# Mutating a minibinder against adenosylcobinamide kinase

The target is bacterial adenosylcobinamide kinase.

Target sequence: MDKRIVFVTGGARSGKSTFALNLAMQHERRVFLATAEAFDGEMEARIRRHREERSDAFTTIEEPVGIGEALGRVPAGTGVVLLDCLTVWTGNLMYRFGEDESAIEREIESLLGVLRDPPCSVILVTNETGMGIVPENAMARRFRDMAGIINQRAATLSDEAWLLASGLPLRLK

Starting binder sequence: SLEEILEEALSFLEHISSDYSDDEEYRNFLKKAIKELRDKYEELKGSSDEAEAEKELRKEAFKYLIELQRFQDYLDERN

Computed backbone of the complex, before any changes:
């Protein structure tokens, strides 16, 4: 079975999550690698309920920071990992490490290292938020630049790349 | 300055939220996030360690960025 890396990007309400999920459903033994940190209260209850609706289809791993290491540790026999998403992961890195650029770069390099020889097929979901006008401030610019670098490097290693626009998939490579 | 960081953070949170402003629940969550970030600023204002206060405010801003983005992903998946 060929291992493939598929990179999926798109804007708000583009259909990217549904498209990525449908790709993952073509595989047996699926892992959902969630990059969001768990939250308390009402929002966490809604997200958990949503995940329970698909719980028979996926094993879920939650890892906000060390996603390269987590990807390397998926169970033997896993057919696909759906990693959702690199944009939230970018925020997690900036939250956890602040201005420690070396720590951030080490996590990026860890992910890229695993993607060069992944344990199984990987579907990477990300957001194309950098295409719009961004407020001119240092915080927004740093986030946009970091997210763009992560997306570019991940897409370079992918075998397929897709842009979702208004629910319509466009093949980029 | 701490005030400049607050202004940057608030502008950023509102910008990333513009495509979701039609959802009432999202708007309420954004309002709560804005209020909590302003409250954190008031807590940190007057701190003797200005550099540490700035780091804390940036960290708090990224906390709400992450929460808002997770809410956006939930809304996208629900459809």
């Amino acid at each position: 079975m060929d291992k493939r890396i598929v990179f999926v990007t798109g804007g708000a309400r583009s259909g990217k999550s549904t498209f990525a999920l449908n790709l993952a459903m073509q595989h047996e033994r699926r892992v959902f690698l969630a990059t969001a940190e768990a939250f308390d209260g009402e929002m966490e209850a809604r997200i958990r309920r949503h995940r329970e609706e698909r719980s028979d289809a996926f094993t879920t791993i939650e890892e906000p920071v060390g996603i390269g290491e987590a990807l390397g540790r998926v169970p033997a026999g896993t057919g696909v990992v759906l990693l959702d998403c690199l944009t939230v992961w970018t925020g997690n890195l900036m939250y956890r490490f602040g201005e420690d650029e070396s720590a951030i770069e080490r996590e990026i390099e860890s992910l890229l290292g695993v993607l060069r020889d992944p344990p199984c097929s990987v579907i990477l979901v990300t957001n194309e938020t950098g295409m719009g006008i961004v407020p001119e401030n240092a915080m927004a610019r740093r986030f946009r630049d970091m997210a763009g670098i992560i997306n570019q490097r991940a897409a370079t290693l992918s075998d397929e790349a897709w842009l979702l626009a208004s629910g319509l998939p466009l093949r980029l490579k | 300055s701490l005030e400049e960081i607050l202004e940057e953070a608030l502008s950023f949170l509102e910008h990333i939220s513009s495509d979701y402003s039609d959802d009432e629940e999202y708007r309420n969550f954004l309002k709560k996030a804005i209020k909590e970030l302003r409250d954190k600023y008031e807590e940190l204002k007057g701190s003797s360690d200005e550099a540490e206060a700035e780091k804390e405010l940036r960290k708090e801003a990224f906390k709400y960025l992450i929460e808002l983005q997770r809410f956006q992903d939930y809304l996208d998946e629900r459809n």

None of these binders has been made or assayed; all structures and binding effects are predictions.

## E67K and R70E

With E67K and R70E, the binder outperforms the starting design in silico. K67 forms a salt bridge with the target's E44, taking over from R70. Replacing that arginine also removes a positive charge beside the target's R51, so the swap plausibly keeps an attraction while relieving a repulsion. Both mutations carry forward into the incumbent, the best design so far, on which each new variant is built.

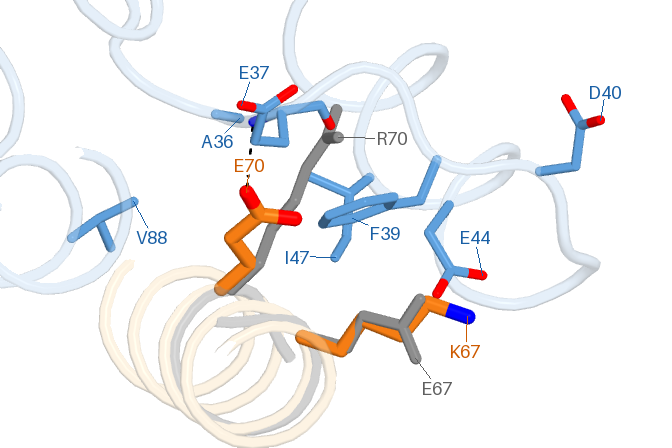
E67K and R70E near target residues A36, E37, F39 and E44, with old side chains gray, new ones orange and the target blue. In every panel, a dashed line is a polar contact in that particular model; the description keeps to bonds found in a majority of the models.

## Q69N and E77L

Q69N with E77L weakens predicted binding, so the incumbent stays. Binder position 69 only grazes the target with either amide. L77 rests against the target's S17 and H50 but gives up salt bridges to R51 and R54, probably the greater cost.

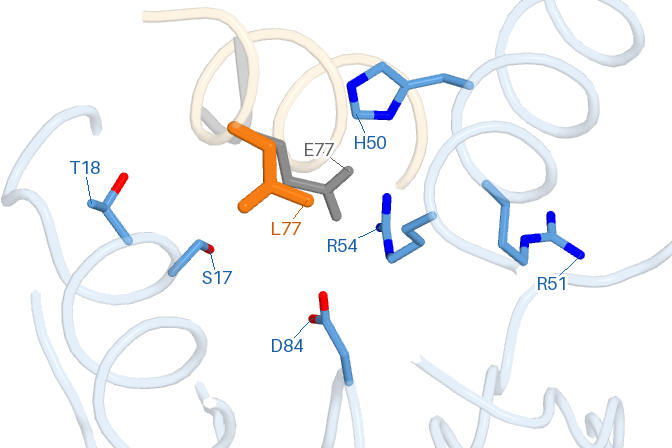
E77L with target residues S17, H50, R51 and R54.

## I5V and F12Q

The I5V and F12Q variant ranks far worse. The binder's I5 has little contact to lose, whereas F12 lies against the target's M139, A140 and F143. Polar Q12 trades that hydrophobic patch for V134, making it the likelier culprit.

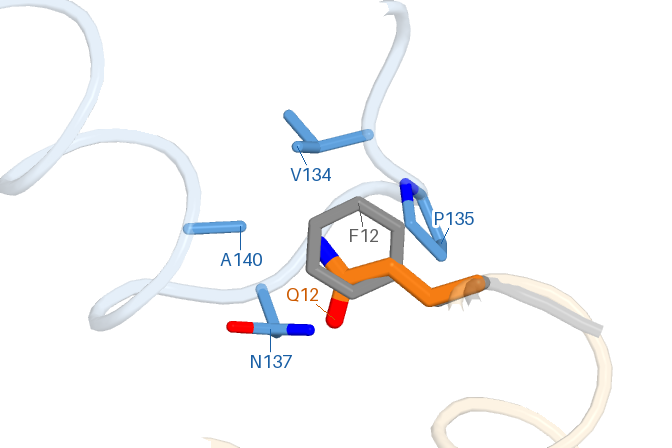
F12Q near target residues V134, P135, N137 and A140, with the old binder overlaid on the new pose.

## K67W and Q69E

Combining K67W and Q69E reduces predicted binding. W67 contacts the target's D40 and M43 but cannot keep the lysine's salt bridge to E44. E69 gains a hydrogen bond to the target's N127, though a charge near nonpolar V88 and F143 may be costly.

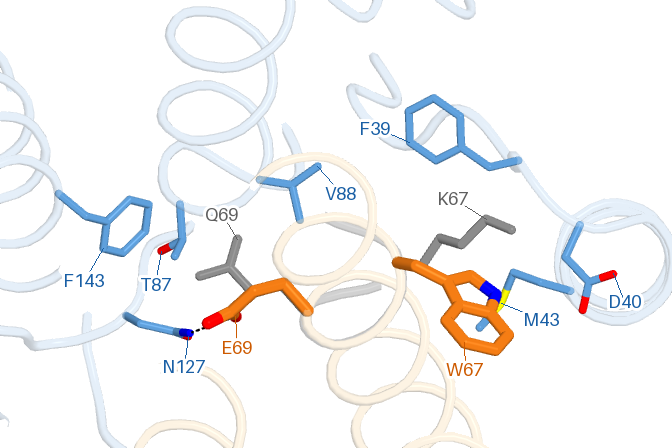
K67W and Q69E among target residues D40, M43, V88, N127 and F143.

## E25Y and N79Q

With E25Y and N79Q, the modelled interaction gets weaker. Neither residue at binder position 79 holds a lasting contact. Suspicion therefore falls on position 25, where a salt bridge to the target's R46 gives way to a glancing tyrosine contact.

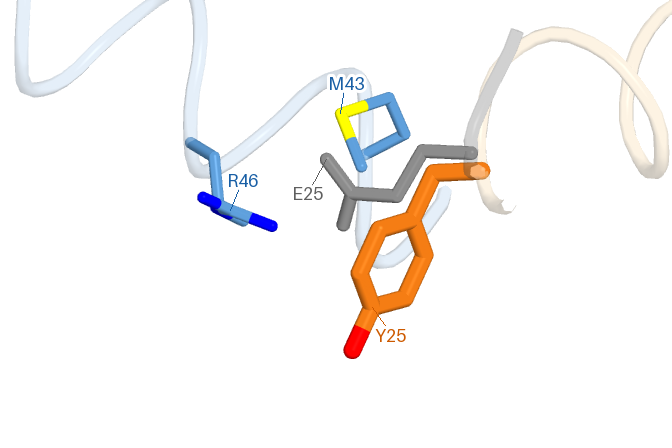
E25Y beside target residues M43 and R46.

## E8K, F12Y and Y74F

Together, E8K, F12Y and Y74F greatly underperform the incumbent in silico. The original residues engage the target at N137, the M139 patch and R46, respectively, and phenylalanine lacks the hydroxyl that Y74 offers R46. The variant cannot be placed reliably, so its contacts offer no explanation.

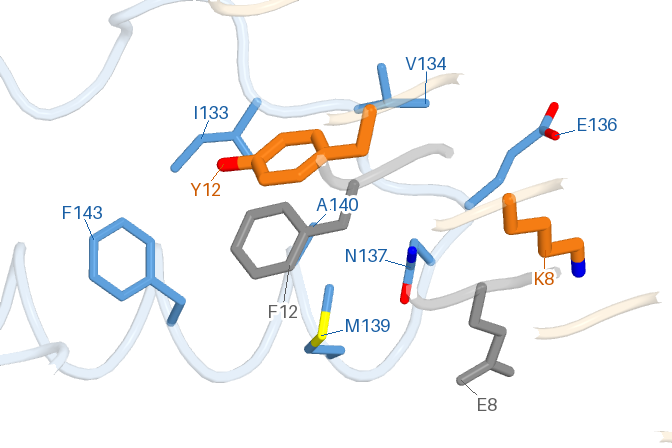
E8K and F12Y near target residues N137, M139, A140 and F143.

## L65F and D76S

Predicted binding is weaker with L65F and D76S. F65 keeps the leucine's contact with the target's F143 and also reaches G91. S76, however, loses both a salt bridge to the target's K16 and a hydrogen bond to the R13 backbone, which may outweigh the extra packing.

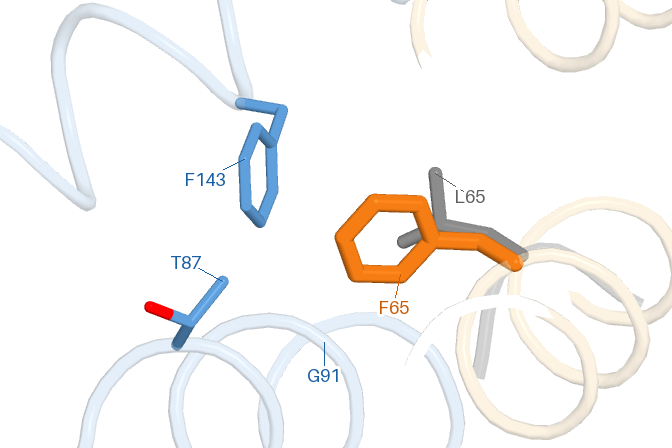
L65F with target residues T87, G91 and F143.

## E8V and R78K

E8V plus R78K ranks far worse. In the incumbent, E8 sits against the target's N137 with a backbone hydrogen bond, while R78 lies near the target's similarly charged R46. Lysine preserves that charge and valine is a poorer helix former, so E8V seems more disruptive, but no dependable pose supports this guess.

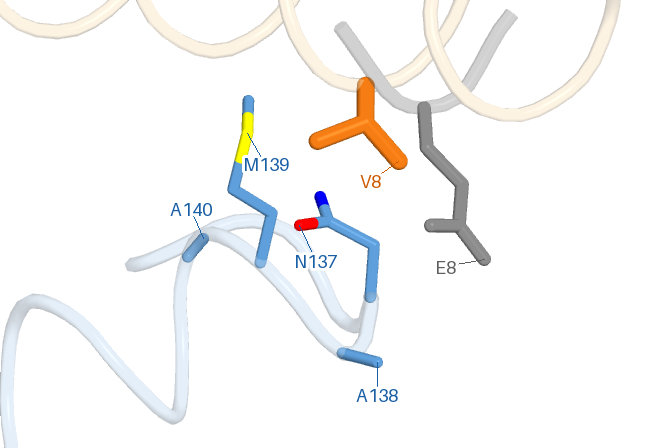
E8V beside target residues N137, A138, M139 and A140.

## I5W and I66W

Introducing I5W and I66W sharply reduces predicted binding. The binder's I5 only brushes the target, but I66 nestles among target residues F39, G91, N92 and Y95. Tryptophan may be too large there, although the modelled complex is too uncertain to show it.

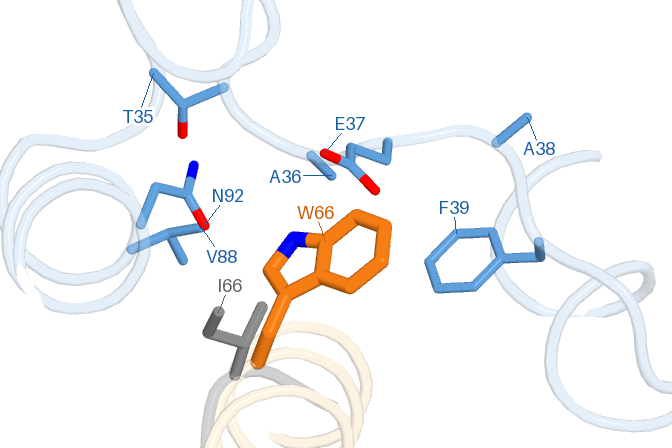
I66W near target residues E37, F39, V88 and N92.

## F12Y and E70N

The variant carrying F12Y and E70N underperforms in silico. Y12 keeps the phenylalanine's partners and adds the target's P135, yet binder residues A9 and R58 lose touch with the target's M139. N70 exchanges a hydrogen bond to the target's E37 backbone for one to R51. Either mutation could be responsible.

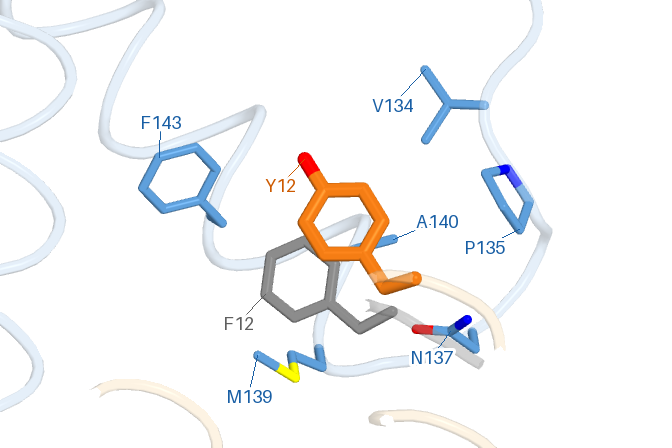
F12Y among target residues P135, M139, A140 and F143.

## H15L and F62W

H15L and F62W leave predicted binding essentially unchanged, and neither is kept. W62 covers the same target residues as phenylalanine: M94, Y95, M139 and F143. L15 loses the histidine's contact with the target's I133. Both mutations may be neutral, or their effects may cancel.

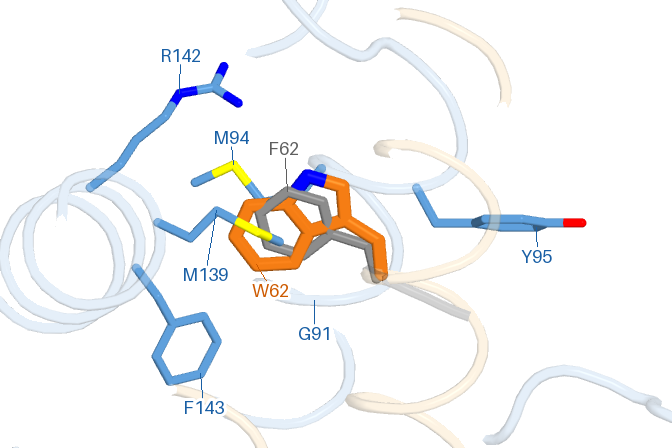
F62W with target residues M94, Y95, M139 and F143.

## F12Y and E77D

Pairing F12Y with E77D makes the modelled interaction much weaker. Y12 again adds the target's P135 to its contacts. The shorter D77 keeps a salt bridge to the target's R54 and gains a hydrogen bond to S17, but no longer reaches R51. Tyrosine's recurrence in weaker variants suggests its hydroxyl is unwelcome, although it always has company.

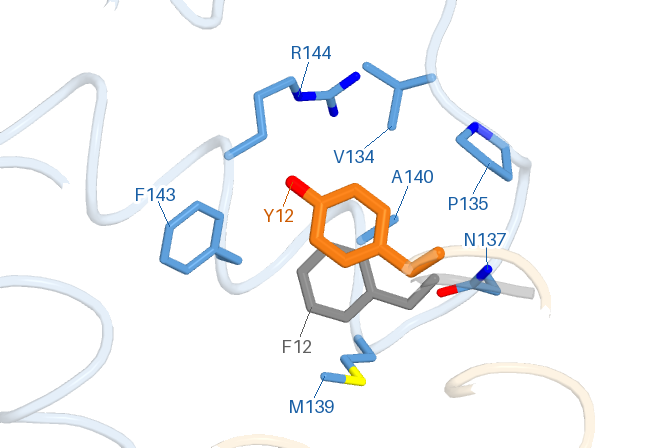
F12Y near target residues P135, M139, F143 and R144.

## D23F and R78Q

With D23F and R78Q, the design ranks far worse. The binder's loop residue D23 only skims the target's R13, and removing R78 should ease repulsion from the target's R46. These contacts do not explain the drop, and the variant has no trustworthy placement.

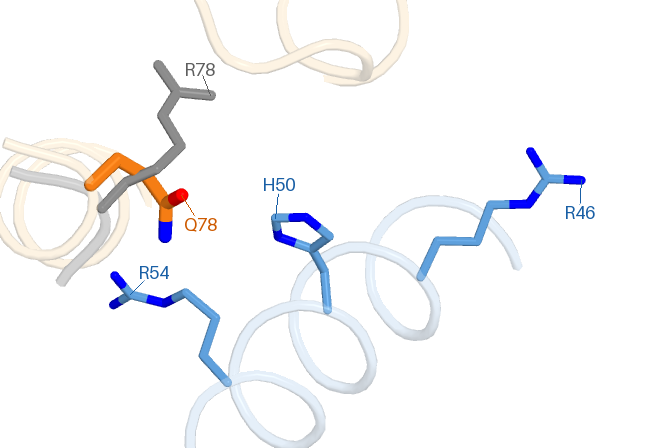
R78Q beside target residues R46, H50 and R54.

## F12R and I66T

F12R and I66T leave predicted binding much weaker. Arginine brings charge to a position facing the target's M139 and F143, while threonine offers less nonpolar surface to F39 and Y95. Lost hydrophobic packing is a reasonable inference, though the new binding geometry is unresolved.

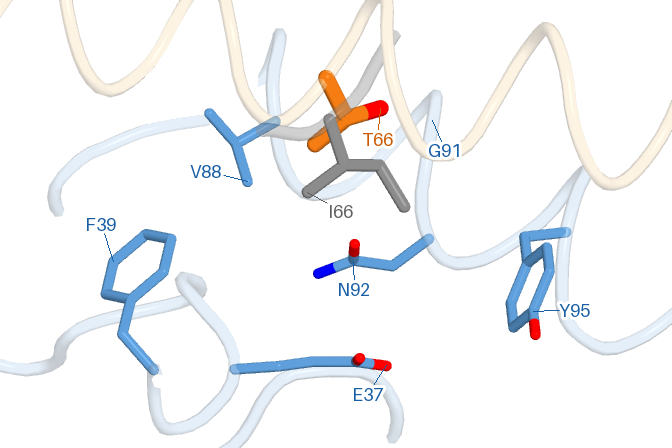
I66T among target residues F39, G91, N92 and Y95.

## F62V and I66N

The F62V and I66N variant underperforms by a wide margin in silico. V62 still touches the target's M94 and Y95 but falls short of M139 and F143. N66 hydrogen-bonds to the target's N92 and G91 backbone while losing F39 and Y95. The polar bonds apparently cannot make up for the missing packing.

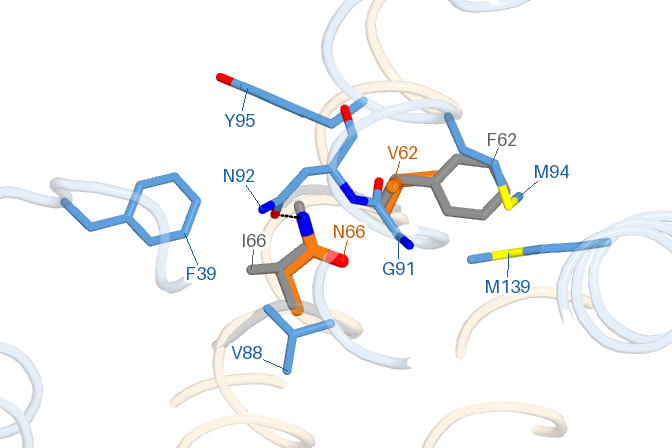
F62V and I66N with target residues F39, G91, N92, M94, Y95 and M139.

## S11E, F62W and N79S

With S11E, F62W and N79S, predicted binding is improved, and all three join the incumbent. Where serine hardly reaches the target's N137, E11 hydrogen-bonds to it and lies against P135. W62 retains the phenylalanine's partners, and binder position 79 still has no stable contact. S11E is thus the likeliest contributor, though no variant isolates it.

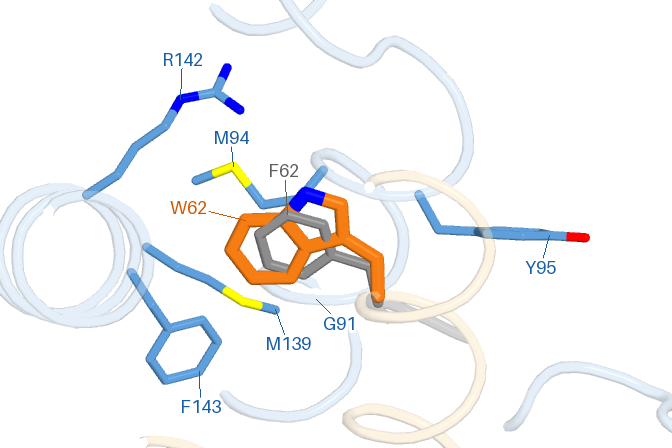
F62W near target residues M94, Y95, M139 and F143.

## Q69L and Y74E

Adding Q69L and Y74E strengthens the modelled interaction, and both carry forward. L69 settles against the target's T87 and F143, which glutamine only grazes. This surface may prefer a nonpolar partner, consistent with the weaker N69 and E69 variants. E74 keeps the tyrosine's contact with the target's H50 and forms a salt bridge to R46. Elsewhere, binder residues K32 and K67 gain salt bridges to the target's E42 and D40, while the binder's E77 loses one to R54.

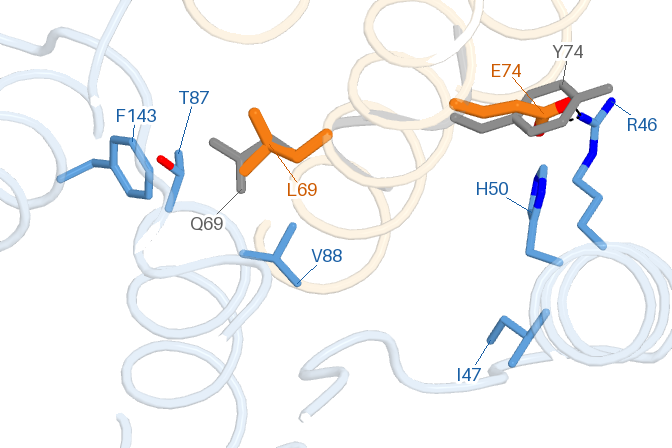
Q69L and Y74E among target residues R46, H50, T87 and F143.

## K63F and L75E

K63F with L75E ranks worse and is set aside. F63 contacts the target's F39 and Y95 just as lysine does, and E75 turns a marginal position into a salt bridge with the target's R46. Binder residues F29 and K67 lose contact with the target's M43, which may offset that gain.

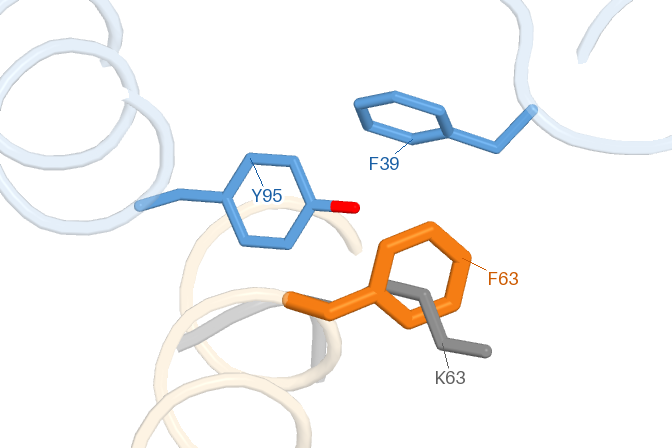
K63F beside target residues F39 and Y95.

## The final design

The best design carries S11E, F62W, E67K, Q69L, R70E, Y74E and N79S. It ranks far better than the start in silico, and its interface is predicted with confidence.

Final sequence: SLEEILEEALEFLEHISSDYSDDEEYRNFLKKAIKELRDKYEELKGSSDEAEAEKELRKEAWKYLIKLLEFQDELDERS

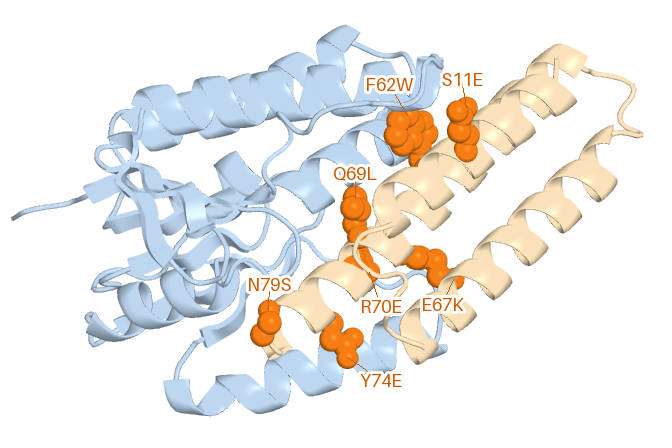
The final complex, with the target pale blue, the binder pale orange and side chains that differ from the start as orange spheres.

## What this target wants from a binder

The predictions favor a hydrophobic center. Binder F12 and a large aromatic at 62 cover the target's M139 and F143, isoleucine at 66 meets the target's F39 and Y95, and leucines at 65 and 69 add packing on F143.

Around this center, they favor complementary polar residues. Binder E8 and E11 engage the target's N137, binder E25 and E74 pair with its R46, and binder D76 pairs with its K16. Lysine at 67 suits the target's acidic D40 and E44, accompanied by glutamate at 70.

The predictions argue against polar replacements at 12 or 66, a small residue at 62, tryptophan at 66, and replacing the acids at 8, 25, 76 or 77. Because every variant combines mutations, these preferences remain inferences.